Redesigning a minibinder for a bacterial DUF3127 protein

The target is a bacterial DUF3127 domain-containing protein: MDLQLKGRVVQILEEQSGEGKNGPWRKRDFILEIPGKYPRKVCITQWGENIDAQAVQQNAEVTVSIDIQSREYKGNWYTDVKAWKVEQGSGNQQEQAPPPPSAEGFTIDKDFDDMDDDLPF

The starting minibinder is: SEAEQRALIRFIRRFIAEAMYRSSLRELKELLRMLERLERMLERSGMMSRRIRRLINRAEYQIDLTIEYIEEMRREREEERRRHQ

In silico complex, binder last:
């Protein structure tokens, strides 16, 4: 059964990449706001060829097909949400906003008192 | 003090961000080892806090995840090459 999230792209983080003898790697995170009484934000990761810059644009309304996986590292469980398909809604055509200039992405949101939004690391 | 902790957190975040930018597989592995060393040094010096540990462990996890992704891509390319020989 496919897992899907519907929402609005509220932030696009800068693509991270590297080069090397053994091949390049590419990774990009974006923040999807899920509507509701208490809107929730989900950080969604795209890897390599799954990075869809045309569908994932600032303020785009999208349906994201995802895989959710958790892994243990040093006694802590981390959950990753990976996108493998992004479908645009009808409302995303009104704005062509560039990625935010702070998309190098390691800003502190509030003196670490709100650790839930402390991306990318 | 809290001000000193915030300054250290900002420094660590900036260091990690700059180090990961355009890193190769080898450089990512070196960065992971450096973060593990930093973690031990902070514990010995008494400068470690729950916030700093969480920051470092999260970064180590993300680096490890990226390394695994790169190695998986390599294995897939090797399998594809074998099929076309």
């Amino acid at each position: 059964m496919d897992l899907q999230l519907k929402g609005r792209v509220v932030q696009i983080l800068e693509e991270q990449s590297g080069e090397g003898k053994n091949g390049p790697w590419r990774k990009r995170d974006f923040i999807l706001e899920i509507p509701g009484k208490y809107p929730r934000k989900v950080c969604i990761t795209q890897w390599g060829e799954n990075i869809d810059a045309q569908a994932v644009q600032q303020n785009a309304e999208v349906t994201v097909s995802i895989d959710i996986q958790s892994r243990e590292y040093k006694g802590n469980w981390y959950t990753d949400v990976k996108a493998w398909k992004v479908e645009q809604g009808s409302g995303n055509q009104q704005e062509q906003a560039p990625p935010p200039p702070s998309a190098e992405g390691f800003t502190i949101d509030k003196d670490f008192d709100d650790m839930d939004d402390d991306l990318p690391f | 003090s809290e001000a000193e902790q915030r300054a250290l957190i900002r420094f660590i975040r900036r260091f990690i961000a700059e180090a990961m930018y355009r890193s190769s597989l080898r450089e990512l592995k070196e960065l992971l080892r450096m973060l593990e060393r930093l973690e031990r040094m902070l514990e010995r010096s008494g400068m470690m806090s729950r916030r700093i540990r969480r920051l470092i462990n999260r970064a180590e996890y993300q680096i490890d995840l990226t390394i695994e992704y790169i190695e998986e891509m390599r294995r897939e390319r090797e399998e594809e090459r074998r099929r076309h020989q």

All structures and effects on binding here are a model's best guesses, not measurements.

Does R58L/E68Y improve or worsen binding? In binder helix 3, Arg58 lies against target Tyr78, and Glu68 forms a salt bridge with target Arg71. Predicted binding worsens, so the starting design remains the current lead. Both replacements keep those partners, but the lost charge pair may matter, as may binder Tyr69 leaving target Trp25.

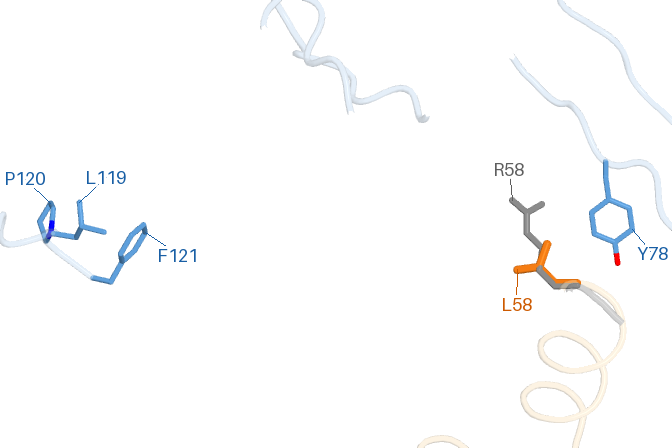
R58L near target Tyr78 and Phe121, with the old side chain gray, the new one orange and target residues blue. Each close-up shows one of several predicted models, with close polar atoms joined by dashes; some don't hold up in repeat predictions, and the text doesn't count them.

Does I9S/M73Y help or harm? Ile9 in helix 1 has no steady target contact, and Met73 in helix 3 grazes target Pro24 and Trp25. It harms modelled binding. Neither replacement holds a contact and the binder shifts, for reasons the contacts don't reveal.

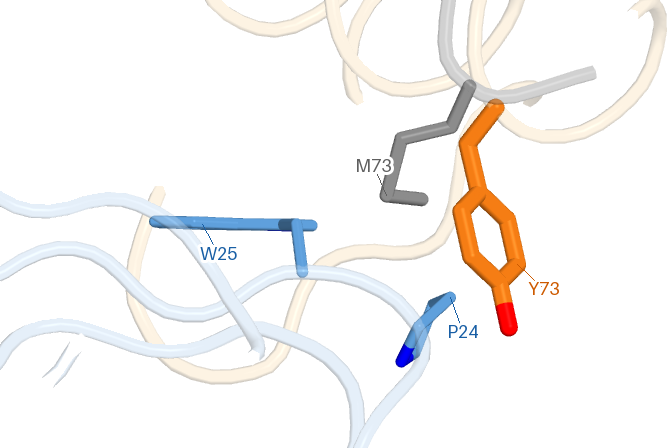
M73Y beside target Pro24 and Trp25.

How does N57V/Q62E change binding? In helix 3, Asn57 skims the target around Tyr73, and Gln62 hydrogen-bonds to target Lys27. It boosts predicted binding and becomes the current lead. Val57 settles against target Tyr73 and Lys74, while Glu62 forms a salt bridge with Lys27. Either the nonpolar contact or the matched charges could be responsible.

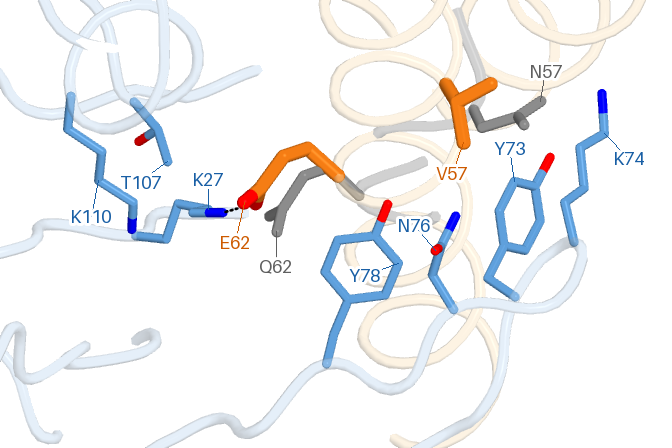
N57V/Q62E with target Lys27, Tyr73 and Lys74.

What's the verdict on R54N/T66I? Binder Arg54 pairs with target Asp116, and Thr66 rests on target Trp25 and Trp47. Neutral, in the model, and the variant is dropped. The binder shifts and Asn54 loses the salt bridge, while Ile66 keeps both tryptophans, suggesting they tolerate a greasier neighbour.

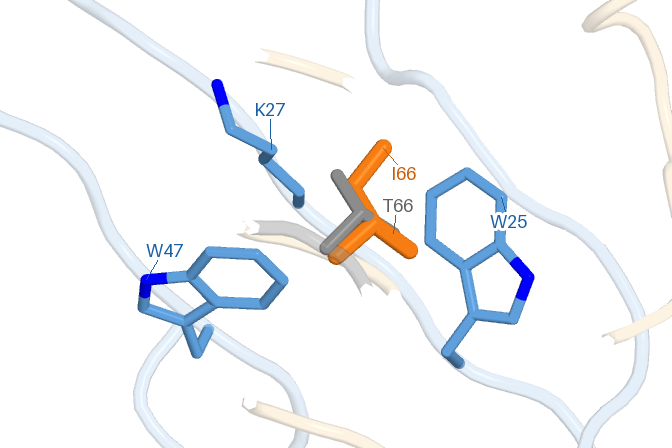
T66I beside target Trp25 and Trp47.

Is binding better or worse with L28A/E62Q? Leu28 in helix 2 touches target Trp25, and Glu62 pairs with target Lys27. Worse, by prediction. Ala28 no longer reaches the ring, Gln62 falls back to a hydrogen bond, and the binder moves, losing its backbone link to target Ser17. Both changes plausibly contribute.

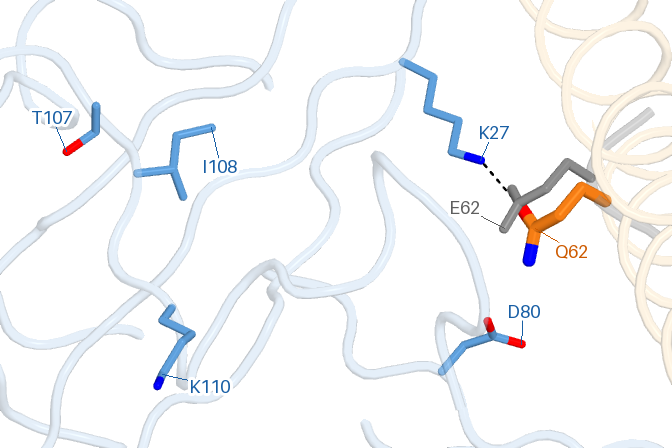
E62Q near target Lys27 and Asp80.

Does Y61R/L65M/I70K help or harm? Along helix 3, Tyr61 meets target Tyr73, Tyr78 and Asp80, Leu65 meets target Trp47 and Arg71, and Ile70 meets target Trp25. It harms predicted binding severely. The binder cannot be placed reliably, so its new contacts are unknown, but putting charges against these aromatic surfaces is a likely cause.

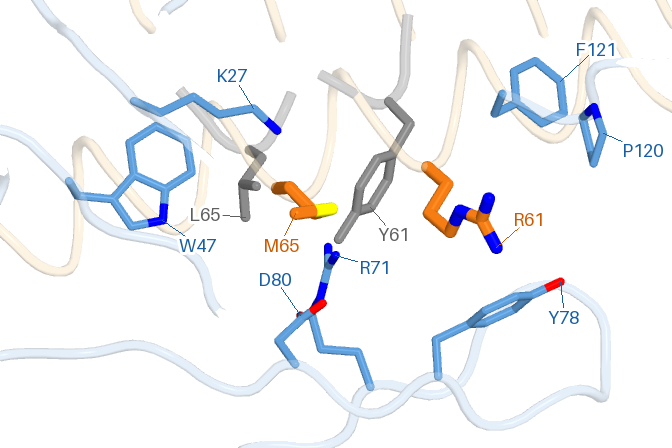
Y61R/L65M among target Trp47, Arg71, Tyr78 and Asp80.

What does D64L/L65Y do to binding? Binder Asp64 pairs with target Arg71 and touches target Tyr73, while Leu65 lies on target Trp47 and Arg71. It leaves modelled binding about as is, and the current lead stays. Leu64 keeps Tyr73 without the salt bridge, and Tyr65 also reaches target Asp80, so gains and losses may cancel.

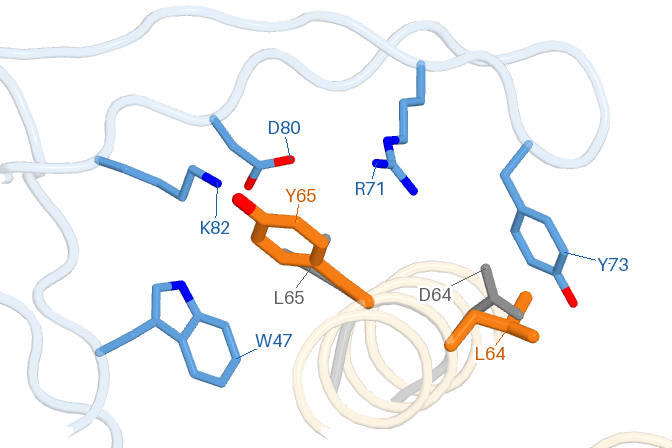
D64L/L65Y with target Trp47, Arg71, Tyr73 and Asp80.

What's the verdict on R22N/S23A/E68W? In the binder's loop, Arg22 and Ser23 make backbone hydrogen bonds to target Ser17 and Trp25 respectively, while Glu68 now only brushes target Arg71. Favourable: predicted binding improves, making this the current lead. Both loop bonds survive, Asn22 adds hydrogen bonds to the backbone of target Glu19 and Gly20, and Trp68 lies against Arg71. Asparagine's short amide suits exposed backbone, and an indole suits arginine's positive charge, though neither can be credited alone.

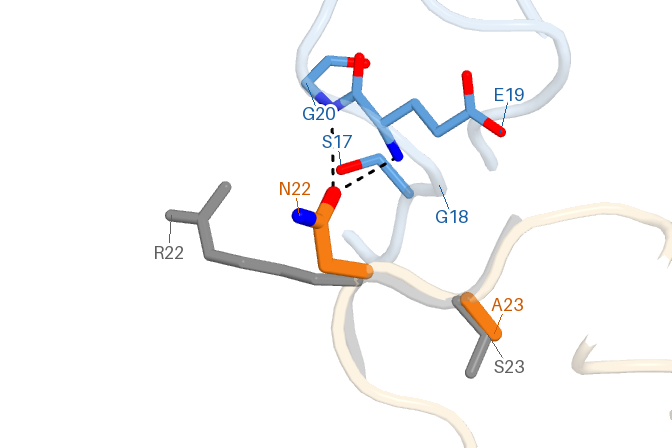
R22N/S23A alongside target Ser17 through Gly20.

Does D64L/E76R improve or worsen binding? In helix 3, Asp64 now touches only target Tyr73, and Glu76 has no lasting contact. It improves in the model, and this becomes the current lead. Leu64 stays on Tyr73, binder Glu60 gains a hydrogen bond to that tyrosine, and Arg76 stays free. Leucine may suit the ring better, with no salt bridge to sacrifice this time, but Arg76 could contribute indirectly.

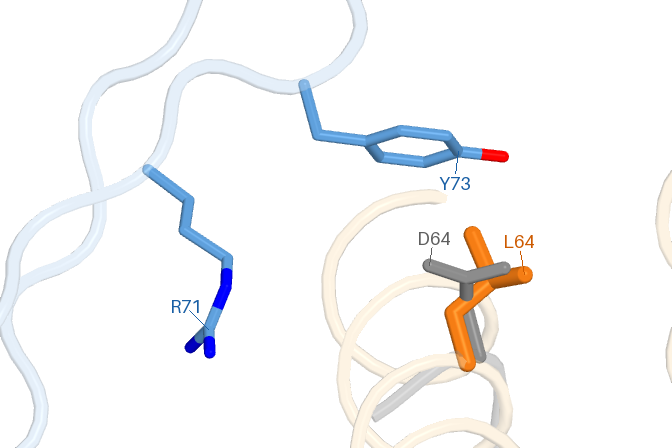
D64L beside target Arg71 and Tyr73.

Does E36F/R54L/L64F help or harm? Binder Glu36 grazes target Tyr73 and Lys74, Arg54 holds target Leu119 and the Asp117 backbone, and Leu64 rests on Tyr73. It harms predicted binding. The binder shifts, Phe36 gains nothing, Leu54 gives up arginine's contacts, and Phe64 loses Tyr73, perhaps because it is too bulky there.

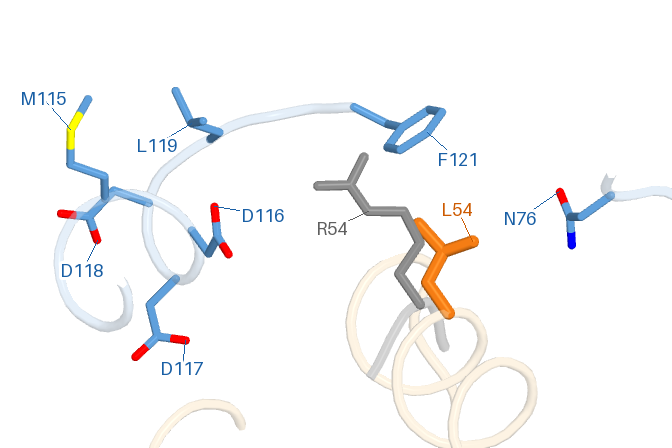
R54L near target Asn76, Asp117 and Leu119.

How does R51H/Y69R change binding? Binder Arg51 brushes target Asp113 and Asp117, while Tyr69 lies against target Trp25 and Trp47. It sharply erodes computed binding. The binder moves and His51 finds no steady partner. Arg69 keeps Trp47 but loses Trp25 and sits by target Lys82, where like charges probably repel.

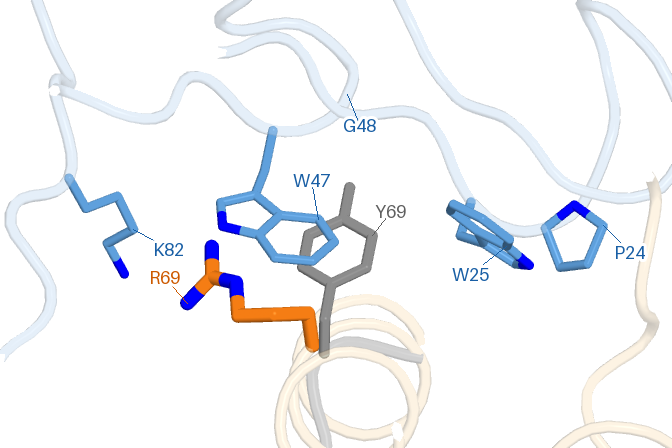
Y69R with target Trp25, Trp47 and Lys82.

What's the verdict on A23Q/Y69M? Binder Ala23 bonds through its backbone to target Trp25, and Tyr69 spans target Trp25 and Trp47. Unfavourable, with weaker predicted binding. Gln23 adds a backbone bond to target Ser17, but binder Asn22 loses a bond to target Glu19, and Met69 holds only Trp47. Spanning both tryptophans may take a ring.

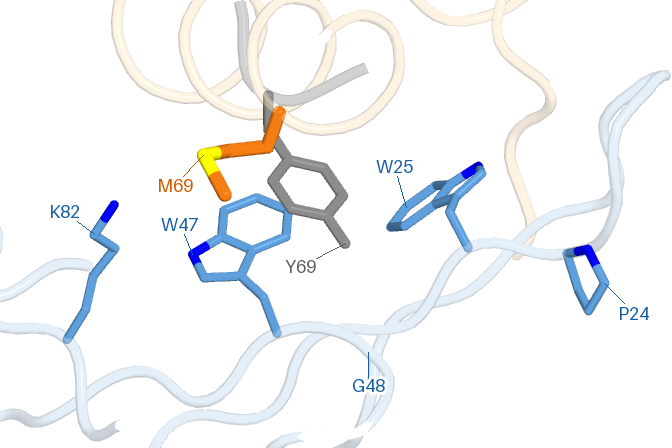
Y69M beside target Trp25 and Trp47.

Is binding better or worse with E39K/E62M/I70F? Binder Glu39 and Glu62 pair with target Lys74 and Lys27 respectively, and Ile70 touches target Pro24 and Trp25. Far worse, the model predicts. Met62 finds target Gln16 and Phe121, and Phe70 keeps Trp25, but both salt bridges vanish and the shifted binder sheds loop hydrogen bonds. Those polar losses probably outweigh the new contacts.

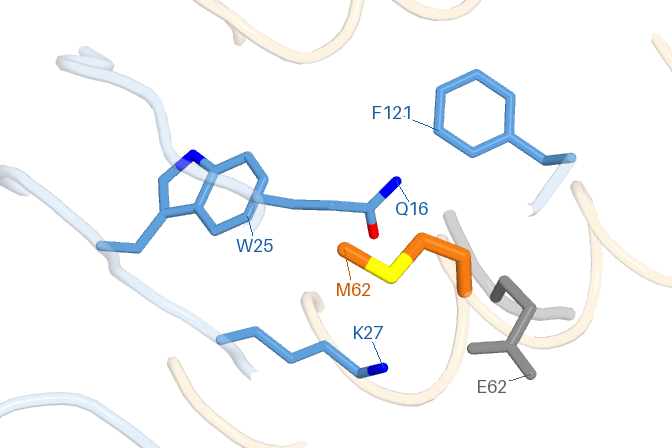
E62M among target Gln16, Lys27 and Phe121.

Does Y21A/E39I/R58A help or harm? Binder Tyr21 skims target Ser17, Glu39 pairs with target Lys74, and Arg58 leans on target Tyr78. Neither, really, by prediction, so the current lead stays. All three replacements make only glancing contact, but binder Glu36 takes over the Lys74 salt bridge, which may cushion the loss.

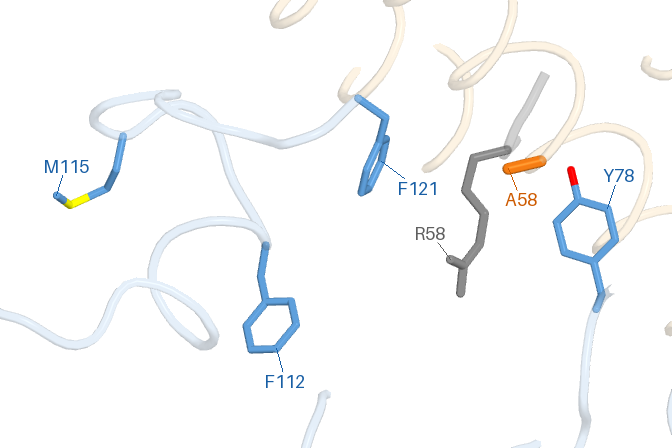
R58A near target Tyr78 and Phe112.

What does V57A/E60K do to binding? Binder Val57 and Glu60 both engage target Tyr73 and Lys74, the glutamate through a hydrogen bond and a salt bridge. It greatly erodes predicted binding. The binder repositions, leaving Ala57 on target Phe121 and Lys60 without a steady partner. A smaller nonpolar group and a positive charge near Lys74 probably both hurt.

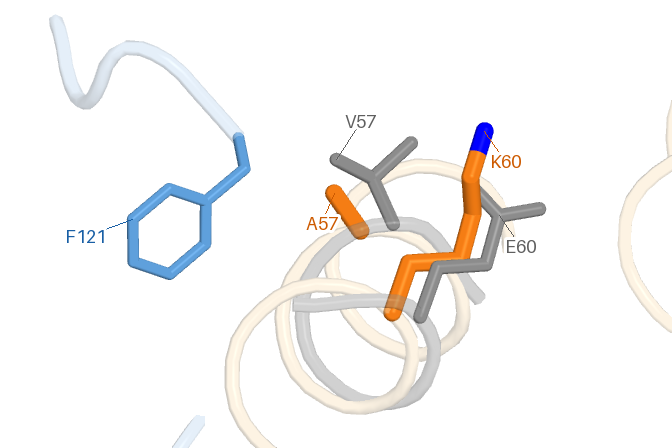
V57A/E60K near target Phe121, with the old binder overlaid on the new pose.

What's the verdict on Y21R/R50Y/Y61F? Binder Tyr21 and Arg50 graze target Ser17 and Asp117 respectively, while Tyr61 nestles among target Arg71, Tyr73 and Tyr78 and hydrogen-bonds to target Asp80. Unfavourable: modelled binding weakens. Arg21 pairs with target Glu14, but Tyr50 sits free, the binder shifts, and its Asn22 loses hydrogen bonds. Phe61 keeps every neighbour except Asp80, hinting that the hydroxyl matters.

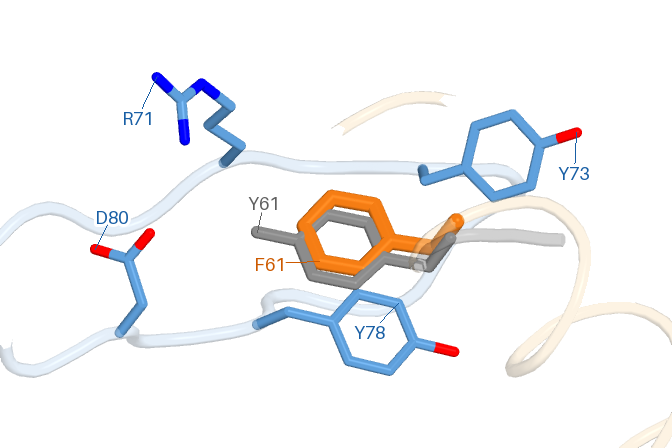
Y61F among target Arg71, Tyr73, Tyr78 and Asp80.

Does A23P/L64D improve or worsen binding? Binder Ala23 makes a backbone bond to target Trp25, and Leu64 covers target Tyr73. Predicted binding worsens greatly. Pro23 touches Trp25 without that bond, Asp64 stays on Tyr73, and binder Val57 leaves target Lys74. Proline may constrain the loop, compounding the loss of leucine's nonpolar surface.

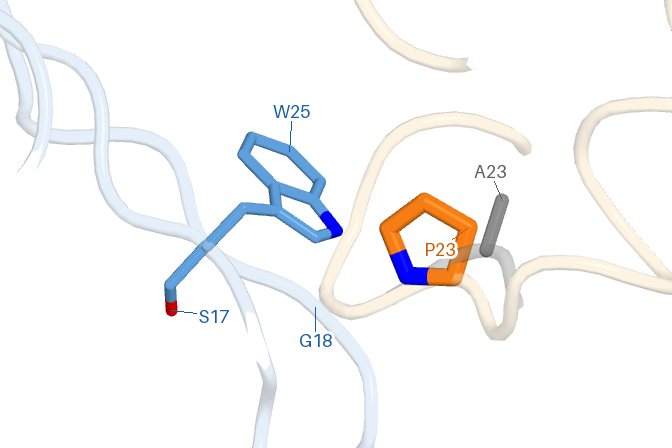
A23P beside target Ser17, Gly18 and Trp25.

Does Y21E/V57D help or harm? Binder Tyr21 lightly touches target Ser17, and Val57 sits against target Tyr73 and Lys74. It harms computed binding badly. Glu21 still only skims Ser17, Asp57 loses both partners, and binder Asn22 drops a bond to target Glu19. Aspartate is costly to pull out of water, which may explain why it cannot stand in for valine.

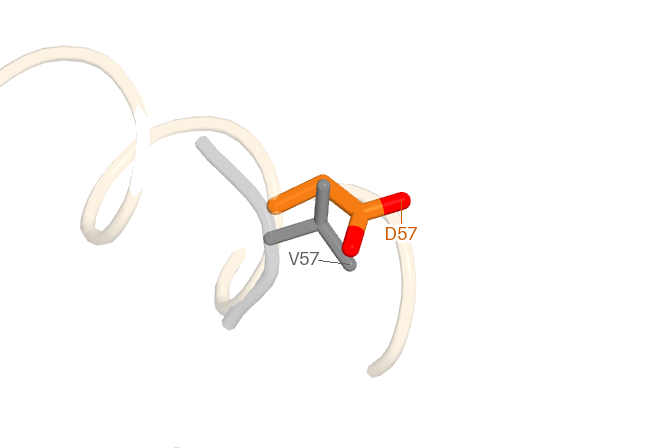
V57D, with the old binder overlaid on the new pose and no target residue near enough to draw.

The best design carries R22N/S23A/N57V/Q62E/D64L/E68W/E76R. It is predicted to bind far better than the start, with a confidently modelled interface.

Its sequence is: SEAEQRALIRFIRRFIAEAMYNASLRELKELLRMLERLERMLERSGMMSRRIRRLIVRAEYEILLTIWYIEEMRRRREEERRRHQ

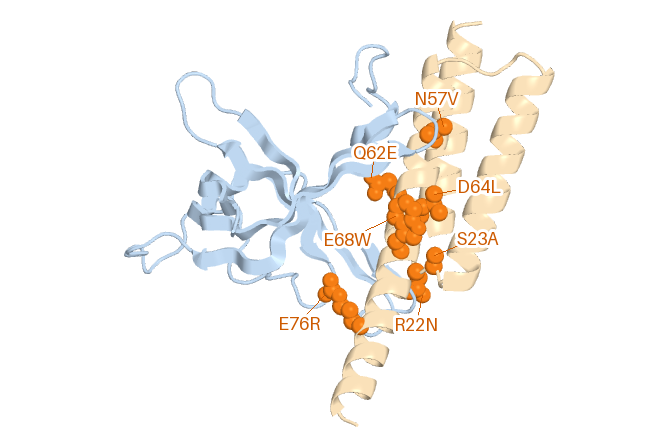
The final complex, with the target pale blue, the binder pale orange and changed side chains as orange spheres.

The predictions favour a binder whose third helix covers two aromatic patches. Around target Trp25 and Trp47, that means nonpolar or aromatic surface from binder Leu65, Thr66, Tyr69 and Ile70, supported by Met20 and Leu28 from the other helices. Around target Tyr73, it means moderately sized nonpolar side chains at binder positions 57 and 64, plus Tyr61, whose hydroxyl can reach target Asp80.

They also favour acidic partners for the target's lysines: binder Glu62 for Lys27, and Glu60 with a helix 2 glutamate for Lys74. In the binder's loop, Asn22 and a small residue at 23 support hydrogen bonds to the target, while binder Trp68 offers a ring to target Arg71. Binder Tyr21 and Arg58 look more dispensable.

Because every variant combines changes, single-position lessons remain inferences. Still, the predictions argue against charges at binder positions 57, 61, 69 and 70, lysine at 60, proline at 23, and giving up the acid at 62.